Target, a LytTR family transcriptional regulator: MHSQYCTSGKIPGKVFIKDGERCWIVNPDEIFLLESERNYSRVYFQNNKPLVYKSLIAVEGRIDPSKFVRVNRRQIINLDFIKSTRMSPDSSMILILQNGATVEVSRRNVQRLKSVLSF

Starting design, an 81-residue minibinder: MSLEEVRRKFVWFLNRILAKADGLTPKPFTEDDKEFIERMERFARAFLRENPEAREDSLVKYFLKDIEEGKRAFEKWKAEQ

Modelled complex:
């Protein structure tokens, strides 16, 4: 009838995330990785990784497209949360994120990403 | 106009235009993407008029290079419609 808890709504500059009975109101700038998992998107921030029933395209529409980079069909990263990088033997670049996860950047995008990150 | 603003626009350009060209997104090109590419080019040229030394800056060089790549990708898409 009336839901006063965990109710999704539009709060300016925030993303409401519900996963089962858990709810968060998240500043999108705190998200460091968005990852497609079948019909869901996994959203990484702080020590949390809730799974939301939205496509990666839909979640992409809620973030700043100048601070996040889509690196492949499954993954979007926050440029501010790259902890380190290394080059792999095939000249691709491996990004190491805040939680230790790795993301591969293809050779064609290495120089673009380096220029954006001011390596 | 600043290099930080250039960086932000380049990242936006990567996500909107080059992601489509490289198959990183299922979103298709649209006619509105032509105007977006032209707007980014106008921004980049204005920045260089104010900062001529920046044409050797790697961020600016790759942004200009990728604007041209985006134009080619858009025209290829348009020819296939």
């Amino acid at each position: 009838m009336h839901s006063q808890y965990c109710t999704s709504g539009k709060i300016p500059g925030k993303v409401f995330i519900k996963d089962g009975e858990r709810c968060w109101i998240v500043n999108p700038d705190e998200i460091f990785l968005l990852e497609s998992e079948r019909n869901y998107s996994r959203v990484y921030f702080q020590n949390n990784k809730p799974l939301v029933y939205k496509s990666l395209i839909a979640v992409e529409g809620r973030i700043d497209p100048s601070k996040f980079v889509r690196v492949n069909r499954r993954q979007i990263i926050n440029l501010d949360f790259i902890k380190s990088t290394r080059m792999s033997p095939d000249s691709s670049m491996i990004l190491i994120l805040q939680n230790g996860a790795t993301v591969e950047v293809s050779r064609r995008n290495v120089q673009r990403l380096k220029s954006v990150l001011s390596f | 106009m600043s290099l930080e603003e250039v960086r932000r626009k380049f990242v936006w350009f990567l996500n909107r235009i080059l992601a489509k060209a490289d198959g990183l997104t299922p979103k298709p090109f649209t006619e509105d993407d032509k105007e977006f590419i032209e707007r980014m080019e106008r921004f980049a040229r204005a920045f260089l008029r104010e900062n001529p030394e920046a044409r050797e800056d790697s961020l600016v060089k790759y942004f200009l290079k990728d604007i041209e790549e985006g134009k080619r990708a858009f025209e290829k898409w348009k020819a296939e419609q």

The site on the target combines a loop and strand running from Pro65 to Arg73 with a helix bearing Arg108, Arg112, Ser115 and Val116. The binder lays helix 1 across both elements, reaches target Ile57 with the following loop, and rests helix 4 against the target helix. All structures, and all gains, losses and neutral effects described here, are computed rather than measured. Each round edits the best design so far, called the reference.

Round 1 makes R7S and R8K in helix 1. Binder Arg7 lies against target Val116 and hydrogen-bonds to its backbone, while Arg8 forms a salt bridge with target Asp64 and a hydrogen bond with Ser66. The pair is predicted to make the binder bind far worse and is dropped. No reliable bound arrangement emerges, which suggests that at least one arginine helps position the helix.

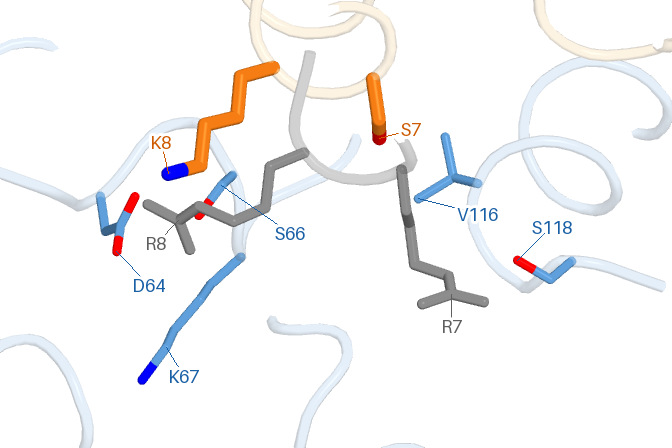
R7S and R8K near target Asp64, Ser66 and Val116, with old side chains in gray, new ones in orange and target residues in blue. Here and below, any dashes link polar atoms that lie close in one sampled model; only those that persist from model to model count as bonds in the text.

Round 2 makes L18I in helix 1 and K27L in the following loop, where the old residues touch target Arg112 and Ile57, respectively. The modelled interaction benefits, and the variant becomes the reference. Both positions keep their partners, and binder Leu3 gains contact with target Phe119. Leucine plausibly suits the nonpolar Ile57 better than lysine does, although neither edit is tested alone.

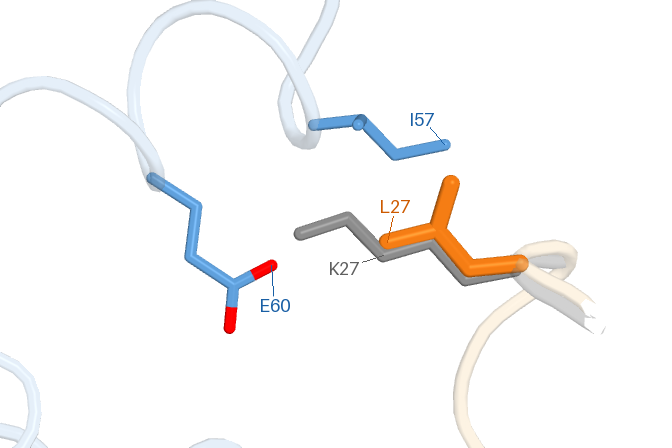
K27L beside target Ile57 and Glu60.

Round 3 makes D57L in a binder loop, where the aspartate only grazes target Phe119. With this edit, predicted affinity rises, and it is carried forward. Binder Leu57 has no persistent contact with the target, so the contacts do not explain the gain.

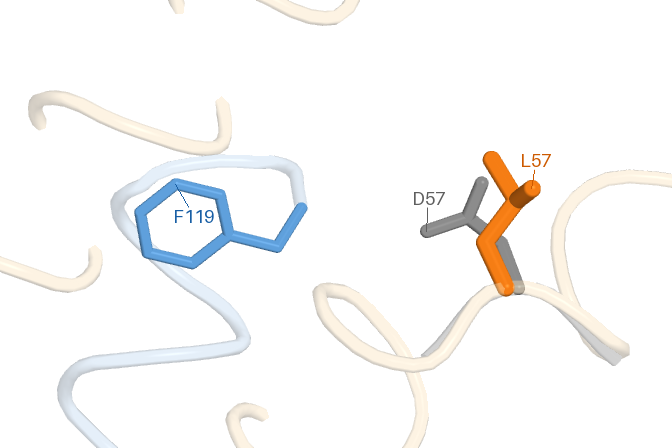
D57L shown with target Phe119.

Round 4 makes F10Y and L14W in helix 1, where Phe10 touches target Val116 and Leu14 touches target Arg112. Carrying both, the binder is expected to attach more firmly, and the variant becomes the reference. Tyr10 contacts target Arg112 and Val116. Trp14 spans target Val69, Asn109, Arg112, Leu113 and Val116 and hydrogen-bonds to the Arg70 backbone. The large indole probably fills space between strand and helix while supplying a hydrogen-bond donor, but its share of the gain is not isolated.

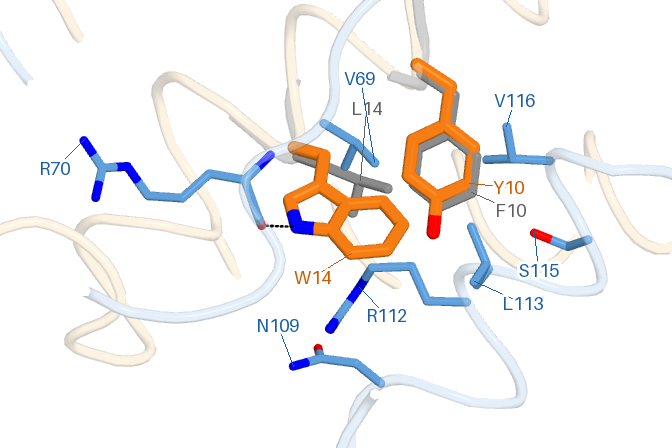
F10Y and L14W among target Val69, Arg70, Arg112, Leu113 and Val116.

Round 5 makes V11P in helix 1 and L59F in helix 4. Val11 sits against target Ser66, Leu79 and Val116, and Leu59 against target Ser115 and Val116. The edits greatly weaken predicted binding and are discarded. Pro11 picks up target Val69, but neither new residue touches Val116, and binder Arg7 also stops resting on it. Proline lacks a backbone amide hydrogen and may distort the helix, compounding these losses.

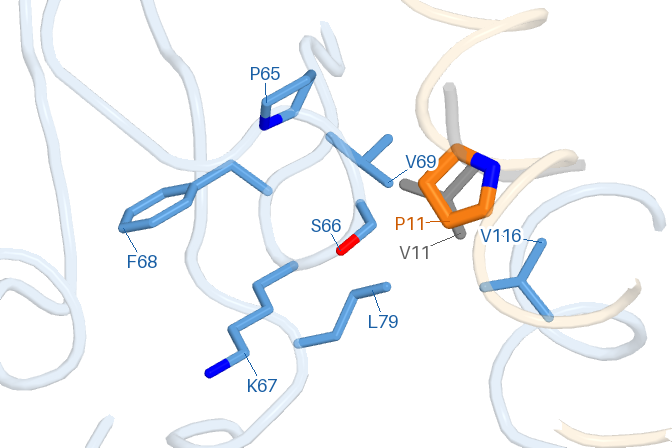
V11P near target Ser66, Val69, Leu79 and Val116.

Round 6 makes L59A alone, shortening the leucine that meets target Ser115 and Val116. The binder is predicted to bind about as well as before, and the reference stands. Ala59 merely brushes Ser115, and binder Arg7 again loses its packing against Val116. Those contacts appear dispensable, which points to the proline or the bulky phenylalanine as the cause in round 5.

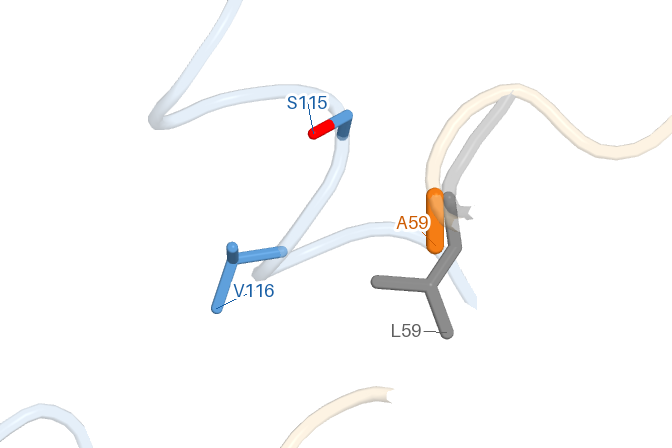
L59A beside target Ser115 and Val116.

Round 7 makes D22Q at the end of helix 1, where Asp22 forms salt bridges with target Arg108 and Arg112. The computed interaction is essentially unaffected, and the edit is not kept. Gln22 hydrogen-bonds to target Arg108 and Asn109, while binder Glu69 pairs with Arg112. These polar contacts probably compensate for the lost charge.

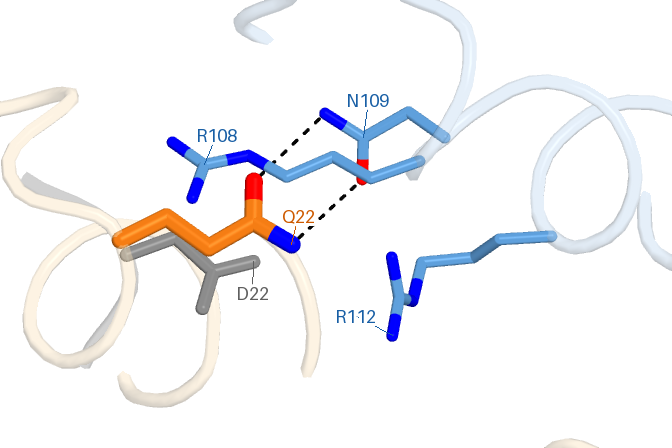
D22Q with target Arg108, Asn109 and Arg112.

Round 8 makes R7L and L59Y. In the reference, Arg7 hydrogen-bonds to target Ser118 and the Val116 backbone, and Leu59 touches target Ser115 and Val116. Should the binder carry both edits, its affinity is predicted to fall sharply, so the reference stays. Leu7 touches Val116 without hydrogen bonds, Tyr59 touches only Ser115, and binder Trp14 loses its bond to target Arg70. Either the missing polar anchor or the added ring may shift helix 1.

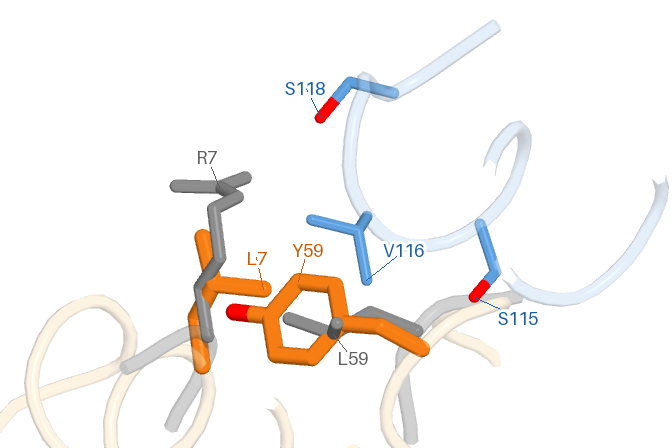
R7L and L59Y near target Ser115, Val116 and Ser118.

Round 9 makes R8H and V11A in helix 1. Both old residues touch target Ser66, and Val11 also reaches target Leu79 and Val116. The variant is expected to attach much less firmly and is set aside. His8 and Ala11 contact only Ser66, and binder Ile18 leaves target Arg112. Alanine is probably too short for the hydrophobic patch, though histidine may share responsibility.

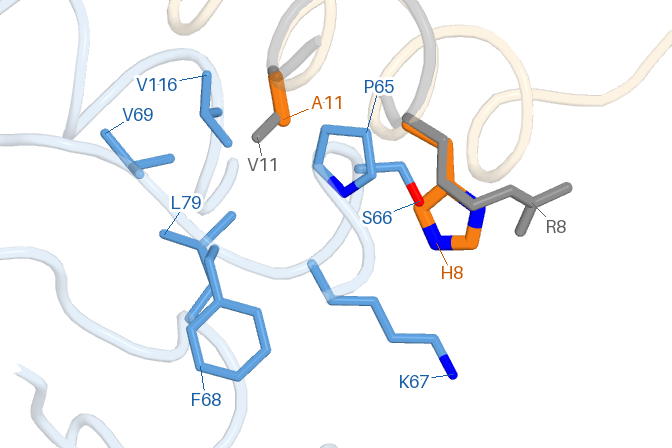
R8H and V11A with target Ser66, Leu79 and Val116.

Round 10 makes S58P at the start of helix 4, where the serine rests on target Ser115. The edit has little effect on predicted binding and is not adopted. Pro58 keeps the same contact, and its tolerance probably reflects how readily a helix accepts proline in its first turn.

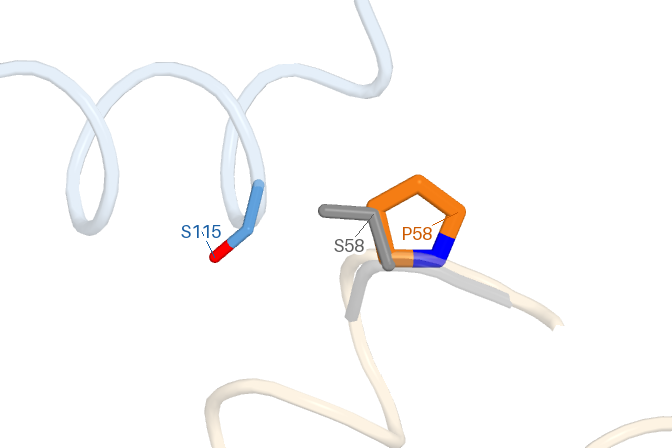
S58P beside target Ser115.

Round 11 makes R7E and R8Q, replacing the arginine bonded to target Val116 and Ser118 and its neighbor on target Ser66. The pair makes the binder bind far worse in the prediction and is dropped. As in round 1, the binder cannot be placed with confidence. Both rounds remove the two guanidinium groups, and glutamate cannot donate the hydrogen bond that Arg7 offers the target backbone, a likely part of the loss.

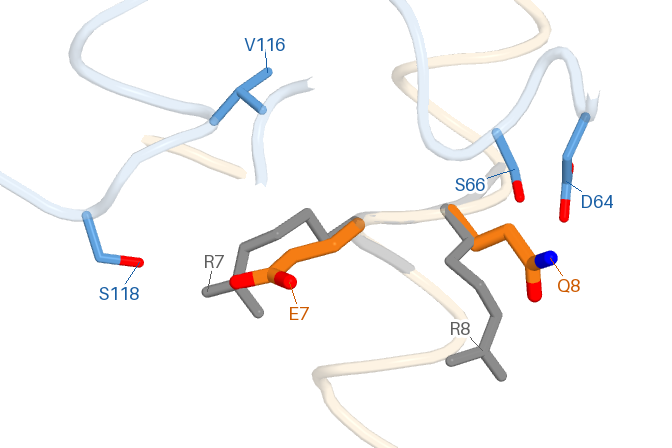
R7E and R8Q, with the variant overlaid on the reference pose, near target Asp64, Ser66, Val116 and Ser118.

Round 12 makes L24G in the loop after helix 1 and Y62F in helix 4. Leu24 lies against target Arg70 and Asn72 and bonds to Arg70 through its own backbone, while Tyr62 touches target Gln111 and Ser115. The modelled interaction suffers greatly, and the reference is retained. Phe62 keeps its partners and adds target Arg112, but Gly24 makes only glancing contacts, and binder Trp14 loses its bond to Arg70. A flexible glycine may leave the loop poorly seated.

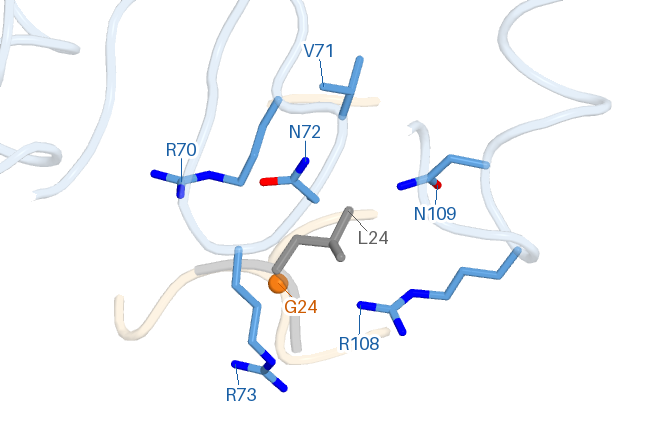
L24G near target Arg70, Asn72, Arg73 and Arg108.

Round 13 makes Y10F and I18V in helix 1. Both old residues touch target Arg112, and Tyr10 also touches target Val116. Predicted affinity falls, and neither edit is kept. The new residues retain those partners, but binder Trp14 loses target Val116, binder Asp22 loses its salt bridge to Arg112, and binder Tyr62 loses target Ser115. Trimming a hydroxyl and a methyl group seems to loosen the surrounding fit.

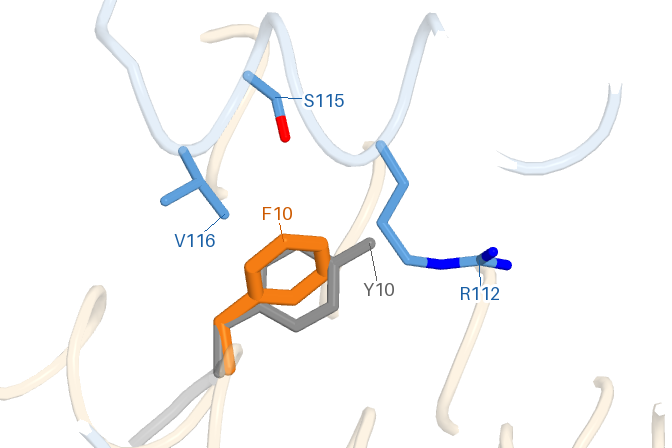
Y10F with target Arg112, Ser115 and Val116.

Round 14 makes D22V and G23L where helix 1 turns into the loop. Asp22 pairs with target Arg108 and Arg112, and the Gly23 backbone bonds to target Arg73. With these edits the binder is expected to hold on much less firmly, and they are discarded. Val22 still meets Arg108 but forms no salt bridges. Leu23 lies on target Arg70, Val71 and Asn72, while binder Leu24 loses its Arg70 bond and Asn72 contact, and binder Pro26 leaves target Ile57. The turn may need glycine, and valine lacks the polar side chain that glutamine offers in round 7.

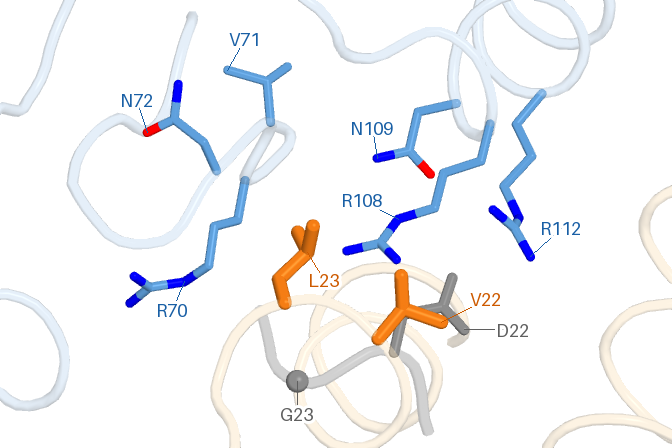
D22V and G23L among target Arg70, Val71, Asn72, Arg108 and Arg112.

Round 15 makes R7F and W12F in helix 1, where Arg7 bonds to target Val116 and Ser118 and Trp12 covers target Pro65. The edits weaken computed binding, and the reference stays. Phe12 still touches Pro65, and Phe7 meets target Leu79, Val116 and Phe119. This nonpolar contact may only partly repay the lost hydrogen bonds, although the smaller ring at binder position 12 could also matter.

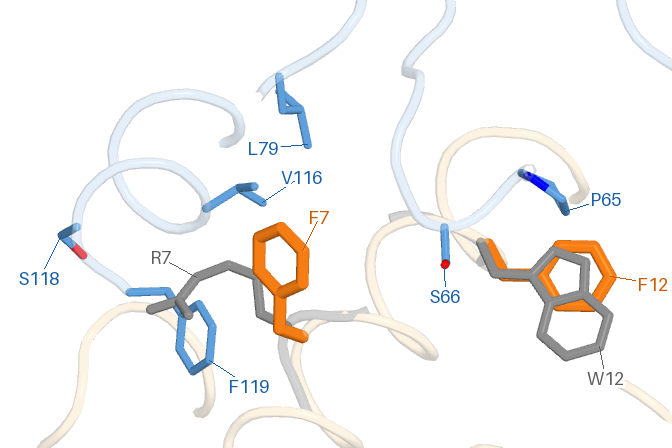
R7F and W12F near target Pro65, Leu79, Val116 and Phe119.

Round 16 combines S58P and Y62F in helix 4. Both old residues touch target Ser115, and Tyr62 also touches target Gln111. The variant is predicted to bind much like the reference and is not adopted. Those contacts persist, and Phe62 adds target Arg112. The tyrosine hydroxyl thus appears unnecessary, leaving L24G as the likelier cause of the loss in round 12.

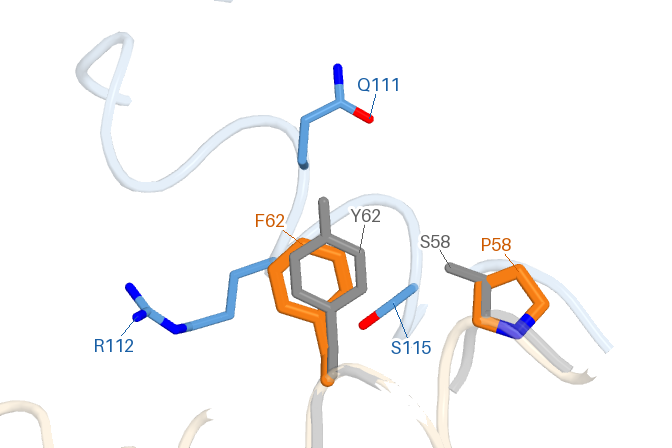
S58P and Y62F beside target Gln111, Arg112 and Ser115.

The best design is the reference established in round 4. It carries F10Y, L14W, L18I, K27L and D57L and is predicted to bind far better than the starting design, with a confidently modelled interface.

Final design: MSLEEVRRKYVWFWNRIIAKADGLTPLPFTEDDKEFIERMERFARAFLRENPEARELSLVKYFLKDIEEGKRAFEKWKAEQ

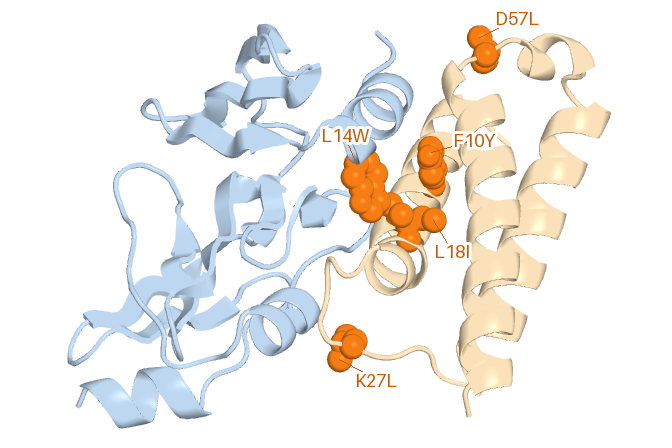
The final complex, with the target in pale blue, the binder in pale orange and side chains that differ from the start as orange spheres.

The predictions favor an interface carried by binder helix 1 and the loop after it, though most of the evidence comes from paired edits. On the helix, they favor Arg7 bonding to target Val116 and Ser118, with Arg8 beside it, Val11 covering target Leu79 and Val116, and Trp14 bridging the target's strand and helix. Binder Tyr10 and Ile18 flank target Arg112, and binder Asn15, never edited, bonds to the target backbone. Position 22 suits an acidic or amide side chain facing target Arg108. In the loop, the preferred set is Gly23, Leu24 against target Arg70 and Asn72, and a nonpolar Leu27 against target Ile57.

Elsewhere on the binder, leucine is favored over aspartate at position 57 for reasons the contacts do not reveal, and helix 4 tolerates Pro58, Ala59 or Phe62. The predictions disfavor variants that replace Arg7, put proline or alanine at position 11, trim positions 10 and 18 together, make positions 22 and 23 hydrophobic, or strip the side chain from Leu24. Aromatic rings at position 59 occur only in pairs with much weaker predicted binding and also warrant caution.